# Antibody mutants against an IPT/TIG domain-containing protein

The target is an IPT/TIG domain-containing protein from Acidobacteriota: MRIITVLLAVLMGSGCGAGNGKRPLGAMFSSAVVVPAITALSPTSVPVNSVPFMMTVNGTNFGTDAIVFWNGIPQKTTVITPQQLVVAITDADLTDSGLVHIFVRTGGQNSNTADFVVTAQ

The starting antibody Fv, numbered sequentially along each chain, is: VH: EVQLQQSGPELVKPGASVKISCKTSGYTSTKYIIYWVKQSLGKSLEWIGGNLLGMNYTTYKQFFKGKATLTVDKSSSTAYMELRSLTSEDSAVYYCARRLRIHSPVLDFWGQGTSVTVSS VL: DIVMTQSQKFMSTSVGDRVSVTCKSSQNETTIMAWYQQKPGQSPKALIYSTSVRASGVPDHFTGSGSGTDFTLTISNVQSADLAEYFCQQFYKDLYTFGGGTKLEIK

Predicted complex (target, then binder):
Amino acid sequence: MRIITVLLAVLMGSGCGAGNGKRPLGAMFSSAVVVPAITALSPTSVPVNSVPFMMTVNGTNFGTDAIVFWNGIPQKTTVITPQQLVVAITDADLTDSGLVHIFVRTGGQNSNTADFVVTAQ
Amino acid sequence: EVQLQQSGPELVKPGASVKISCKTSGYTSTKYIIYWVKQSLGKSLEWIGGNLLGMNYTTYKQFFKGKATLTVDKSSSTAYMELRSLTSEDSAVYYCARRLRIHSPVLDFWGQGTSVTVSS
Amino acid sequence: DIVMTQSQKFMSTSVGDRVSVTCKSSQNETTIMAWYQQKPGQSPKALIYSTSVRASGVPDHFTGSGSGTDFTLTISNVQSADLAEYFCQQFYKDLYTFGGGTKLEIK
């Protein structure tokens, strides 16, 4: 796992991706943005009107405050590791077939969108 | 029958606060999200944010953080929006609207609107 | 920030005409689009969601189309009752963004 941390400061310094500068700091610091990413869902689909289930979301940079969104609706999310979330999907989430956009928010940052499909029987 | 019943018109002075209510009935409120939308005279609709009752979760459009406070009283099935530090720019009709969780994110039922007039 | 542009603020037409209300998104990722009708003195009413699906009870002379950044609400065989303002609305991730509106006047 790679962690990219971005420090926004009133400063002039050098670092990865930051411009070169003169700063009165015992701190030359580099900053990196911590952006979550989704690499896989398990499962990736279920039939319409399936029973409630726990979906696994694999990825990177999931903070302890990570929340999974199901077509923009936050879901009850358990953080297992910074690379794995478990998400409660309810019967109300499964009454219509169609494409569901999944993303993760942590630290105010949104992940890429992953597709989940609720299939027509 | 589904109803979103909003509180009546408000005439208020600059610098004051106002609290608008949206009482929901005719359906189970824990299955829906209540959103708030601003419409200034002659202007478009602006999404403010909303409450997801089942998750005790509140979301705001960034611009409205600090201006609006969104709350829910589950026992009375009533959503509230408080607007603070009012200026003439806050004069508008404010709607509550529901999103059906099991459908596309369309706002399928709207309250009648609450007119807020901020006058000096 | 996402901006939804309805380039025509006003459109004038006659009963029986065909009218296209356009909406352009400032971002090109796949999004969910809706259209709302607001008659004078009334709350908005959902017309179209998921780009092309009519909401319950909406007459079939309203059709939605589009992809990418360009979306259209088509009103065929315009009726006098179609006098209203029409708003597009994009849903992206968890954000709702409305267009500026297009007022349709019936001669």

Every structure and binding effect described here is computed, not measured.

## 1. VH M55→L and R101→S

VH M55, in CDR-H2, lies against target P74, Q75 and K76. VH R101, in CDR-H3, rests on target I73 and forms a salt bridge with D93.

The mutant ranks far better and becomes the parent sequence. The leucine keeps target P74 and Q75, while the serine makes no lasting contact. In a shifted pose, VH K31 takes over the salt bridge to target D93 and hydrogen-bonds to Q75, and VH Y57 bonds to target R105. Removing the long arginine may let the antibody settle more favorably, although the two mutations cannot be credited separately.

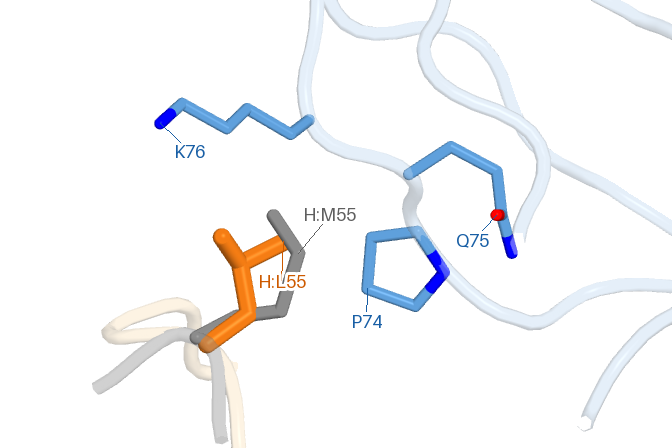
VH M55→L beside target P74, Q75 and K76, with the old side chain gray, the new one orange and target residues blue. The close-ups each come from a single predicted structure, whose polar contacts are dashed; a bond that most other predictions lack is treated as absent in the text.

## 2. VH R99→I

VH R99, in CDR-H3, hydrogen-bonds to the backbone of target N71 and leans on I73.

The result is a large predicted loss. Isoleucine only grazes target I73, the pose shifts, and VL D94 leaves target F103. A short hydrocarbon side chain has neither arginine's reach nor its hydrogen-bond donors, which probably explains the loss.

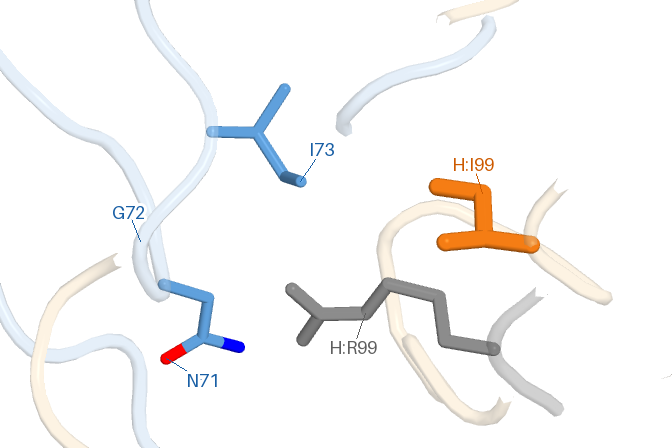
VH R99→I near target N71, G72 and I73.

## 3. VL F91→L and D94→E

Both positions are in CDR-L3. VL F91 brushes target N71 and G72, while VL D94 contacts target F69, G72 and F103 and pairs with the charge of R105.

This mutant scores far below the parent sequence. No reliable pose emerges, so contacts cannot explain the result. Either the loss of the aromatic ring or the longer acid might unsettle the loop.

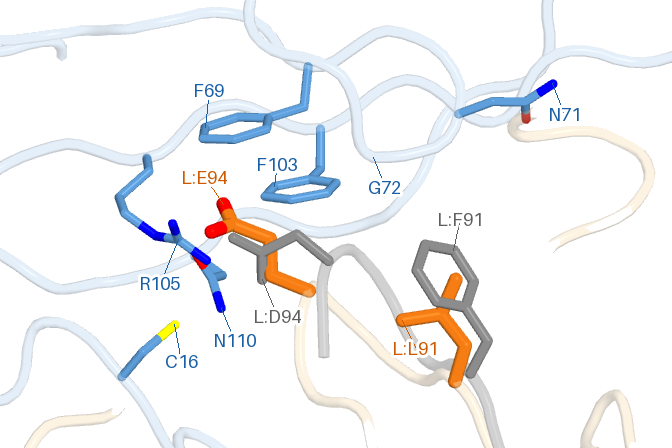
VL F91→L and D94→E laid onto the parent's pose, near target F69, N71, G72, F103 and R105.

## 4. VH Y57→W and I102→V

VH Y57, in CDR-H2, covers target I67, F69 and P74 and hydrogen-bonds to R105. VH I102, in CDR-H3, touches target I73 and bonds through its backbone to N71.

Predicted affinity decreases sharply. Tryptophan retains only target P74, whereas valine preserves the isoleucine's contacts and adds W70. The pose shifts, and VH K31 loses target Q75 and D93. The bulkier ring, lacking tyrosine's hydroxyl, is the likelier cause, but it is not tested alone.

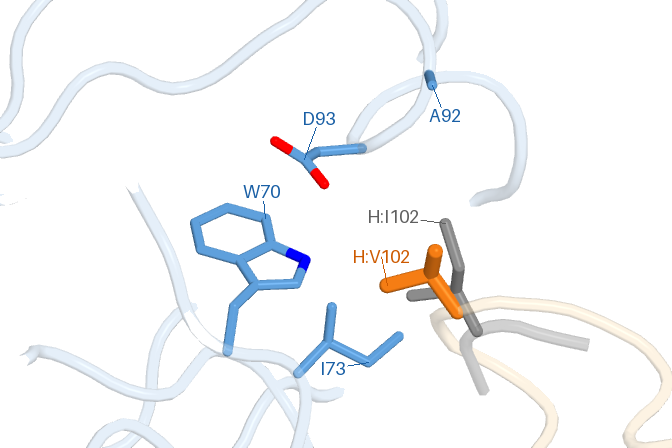
VH I102→V among target W70, I73, A92 and D93.

## 5. VH H103→T

VH H103, in CDR-H3, lies along target D96, S97 and G98, hydrogen-bonding to N71 and to the backbones of D96 and L99.

The mutation brings a predicted gain and is carried forward. Threonine bonds to target W70 and the D93 backbone, touches G98, and holds N71 through its own backbone. As the pose shifts, VH S101 bonds to target D96 and the VL T30 backbone to target H101, while VH K31 releases target Q75 and D93. A compact hydroxyl side chain appears to fit this polar site better than a ring.

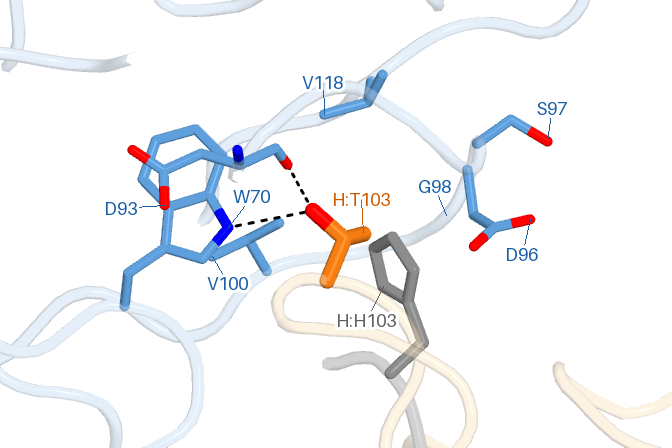
VH H103→T with target W70, D93, D96, G98 and V118.

## 6. VH R99→T with VL T30→Y and I32→T

VH R99 still holds target N71 and I73. In CDR-L1, VL T30 touches target L99 and bonds to H101 and D115, and VL I32 sits against target L99 and H101.

The combination ranks far worse. The antibody adopts a different pose, in which VH T99 and VL Y30 have no stable partner and VL T32 meets target G108. Losing the arginine could be enough, as mutant 2 suggests, though added bulk and reduced hydrophobic contact in CDR-L1 may contribute.

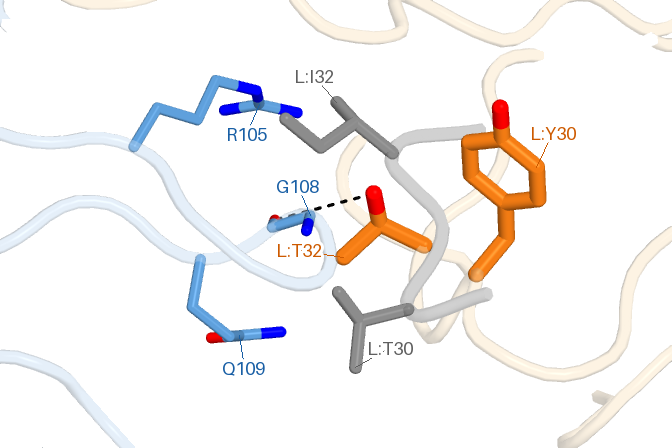
VL T30→Y and I32→T near target R105, G108 and Q109, with the old binder laid onto the new pose.

## 7. VH L52→H, G54→K and P105→T

In CDR-H2, VH L52 skims target I73 and VH G54 has no regular contact. VH P105, in CDR-H3, only just reaches target N71.

Predicted affinity increases, making this the new parent sequence. Neither CDR-H2 replacement engages the target, but VH T105 settles against target N71. VH T103 gains target V118, while VH I33 leaves target I73. Replacing the rigid proline may let CDR-H3 fit more closely, although indirect effects from CDR-H2 remain possible.

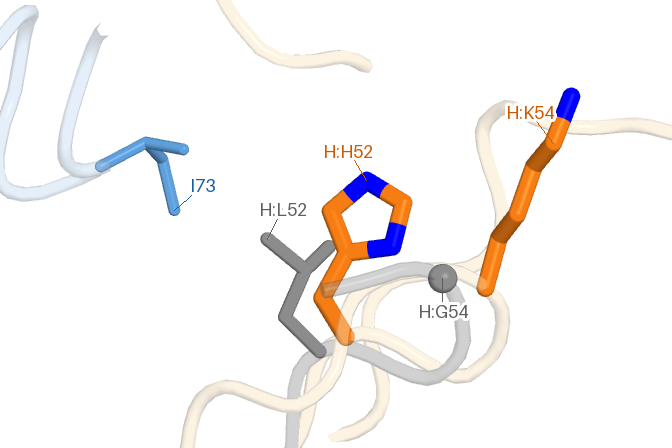
VH L52→H and G54→K near target I73.

## 8. VH R99→L with VL F91→L and K93→H

VH R99 bonds to target N71, which VL F91 also touches. VL K93, in CDR-L3, bonds through its backbone to target G72 and H101, lies across F103, and hydrogen-bonds to the S111 backbone.

A large predicted loss follows, with a shift in pose. VH L99 loses steady contact, though VL L91 still meets target N71. VL H93 keeps target F103 and bonds to N110, but gives up the lysine's bonds. Lost backbone recognition on both chains plausibly accounts for the result.

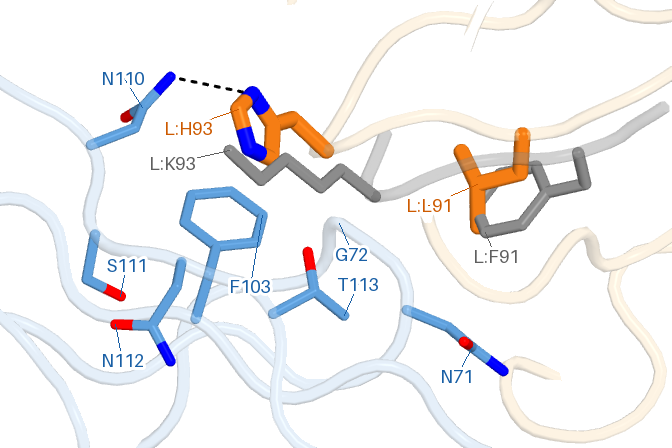
VL K93→H and F91→L near target N71, G72, F103, N110 and S111.

## 9. VH Y32→F and VL L95→I

Neither VH Y32, in CDR-H1, nor VL L95, in CDR-L3, has a persistent contact with the target.

The mutant ranks about level with the parent sequence, which is retained. The replacements also stay clear of the target, so removing a hydroxyl and moving a branch point probably leave the interface undisturbed.

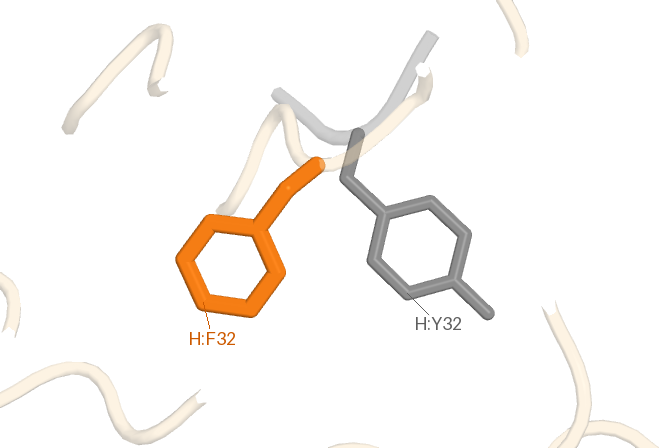
VH Y32→F, with no target residue close enough to draw.

## 10. VL T30→A and D94→E

VL T30 contacts target L99, H101 and D115. VL D94 touches target F103 and forms a salt bridge with R105.

Predicted affinity is essentially unchanged, and the parent sequence stays. Alanine loses the threonine's contacts, and glutamate leaves target F103 but preserves the salt bridge. Charge seems to matter more than length at VL 94. This casts suspicion on VL F91→L in mutant 3, although that mutant had a different parent.

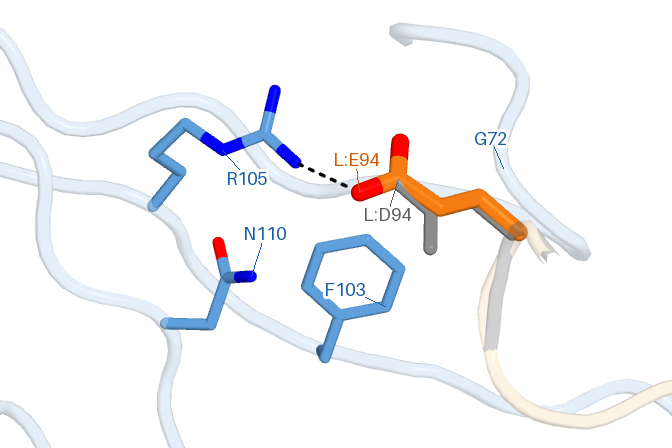
VL D94→E beside target G72, F103, R105 and N110.

## 11. VH L100→P and VL K93→H

VH L100, in CDR-H3, lightly touches target D96. VL K93 links target G72, H101, F103 and S111.

The pair scores far below the parent sequence. Proline makes no steady contact. Histidine keeps target F103 and S111 and adds N110, but the bonds to G72 and H101 disappear, as does the VL T30 bond to target H101. Proline may also distort CDR-H3, since it restricts the backbone and removes an amide hydrogen.

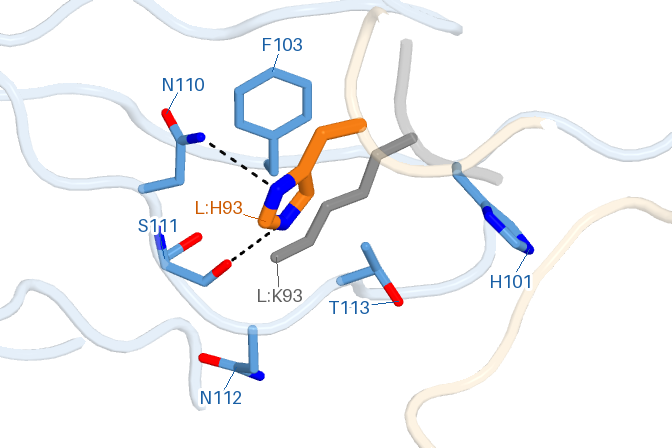
VL K93→H near target H101, F103, N110 and S111.

## 12. VL T30→G and L95→I

VL T30 touches target L99 and hydrogen-bonds to D115 and, through its backbone, to H101. VL L95 has no stable target partner.

There is no clear predicted gain or loss, so neither mutation is kept. Glycine retains only the backbone bond to target H101, and isoleucine remains out of contact. Together with mutant 10, this suggests that the threonine side chain contributes little despite its contacts.

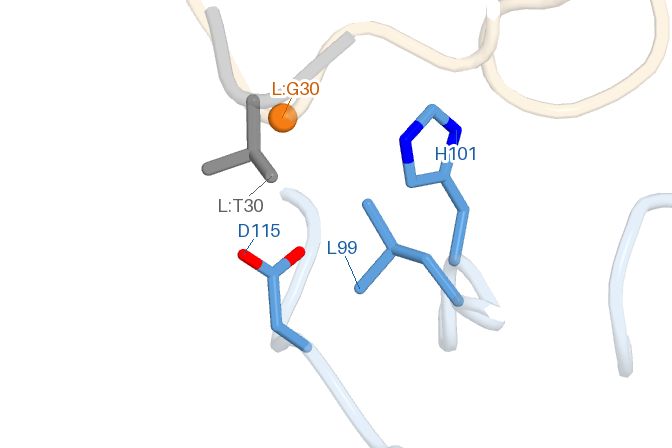
VL T30→G beside target L99, H101 and D115.

## 13. VL K93→H

Here VL K93, with its contacts to target G72, H101, F103 and S111, is the only residue mutated.

The mutant ranks worse. Histidine stays on target F103 and bonds to T113, but loses the bonds to G72, H101 and S111. Lysine's flexible chain probably reaches across the surface while leaving its own backbone well placed. The larger losses in mutants 8 and 11 imply that their other mutations add to the cost.

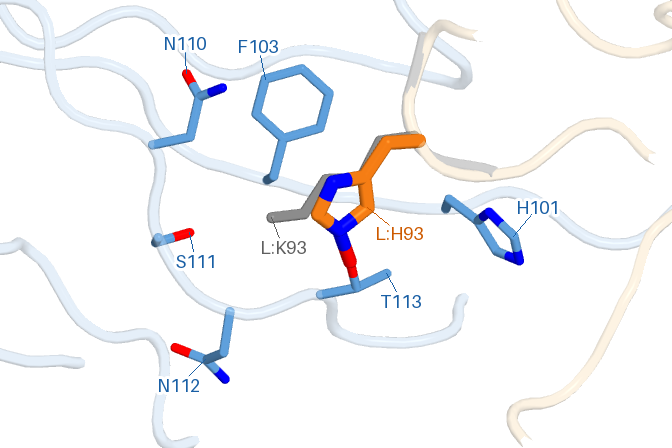
VL K93→H with target H101, F103, S111 and T113.

## 14. VH L53→P and R99→L with VL K93→H

VH L53, in CDR-H2, has no lasting target contact. VH R99 holds target N71 and I73, and VL K93 spans target G72, H101, F103 and S111.

Predicted affinity decreases steeply. Neither VH replacement engages the target, and VH T103 loses its bond to target W70. VL H93 contacts target H101, F103 and T113 but not G72 or S111. Arginine's removal likely compounds the cost of histidine, while the proline's share is unknown.

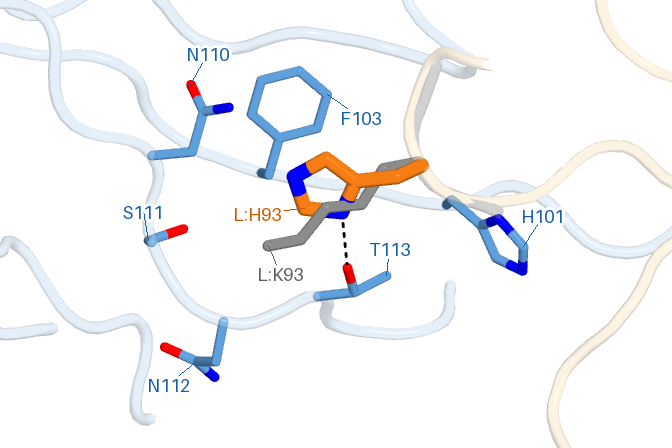
VL K93→H among target H101, F103, N110, S111 and T113.

## What the target asks of a binder

The best design is mutant 7, which ranks far better than the start and has a confidently predicted interface. It carries VH L52→H, G54→K, M55→L, R101→S, H103→T and P105→T, with VL unchanged.

Its sequence is: VH: EVQLQQSGPELVKPGASVKISCKTSGYTSTKYIIYWVKQSLGKSLEWIGGNHLKLNYTTYKQFFKGKATLTVDKSSSTAYMELRSLTSEDSAVYYCARRLSITSTVLDFWGQGTSVTVSS VL: DIVMTQSQKFMSTSVGDRVSVTCKSSQNETTIMAWYQQKPGQSPKALIYSTSVRASGVPDHFTGSGSGTDFTLTISNVQSADLAEYFCQQFYKDLYTFGGGTKLEIK

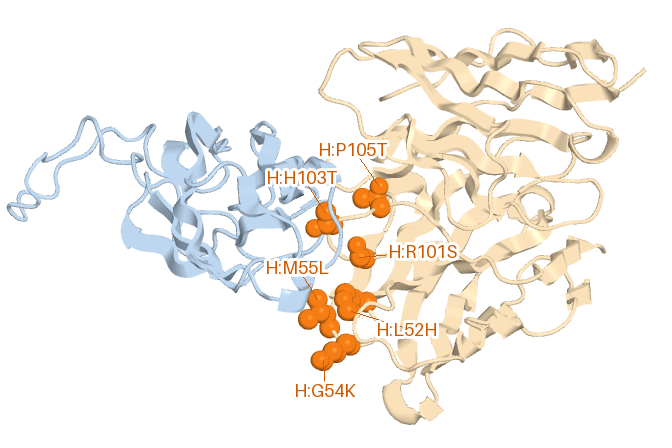
The final complex, with the target pale blue, the binder pale orange and the mutated side chains as orange spheres.

The predictions favor long, basic side chains that reach the target's backbone: VH R99 for N71 and VL K93 for S111. At VH 101, 103 and 105 they favor small hydroxyl residues, facing target D96, W70 and N71 respectively, though only VH T103 is tested alone. VL 94 appears to need an acid for target R105, with either length tolerated in the final design.

The modelled interface also rests on hydrophobic contacts: VH Y57 on target F69 and P74, VH I102 on W70 and I73, and VL I32 on L99. VL 30 accepts smaller residues, and conservative changes at VH 32 and VL 95 appear neutral.

The predictions argue most clearly against shorter, uncharged residues at VH 99 and histidine at VL 93. Tryptophan at VH 57, proline at VH 53 or 100, and tyrosine, threonine or leucine at VL 30, 32 or 91 respectively also warrant caution, although each appears only alongside other mutations.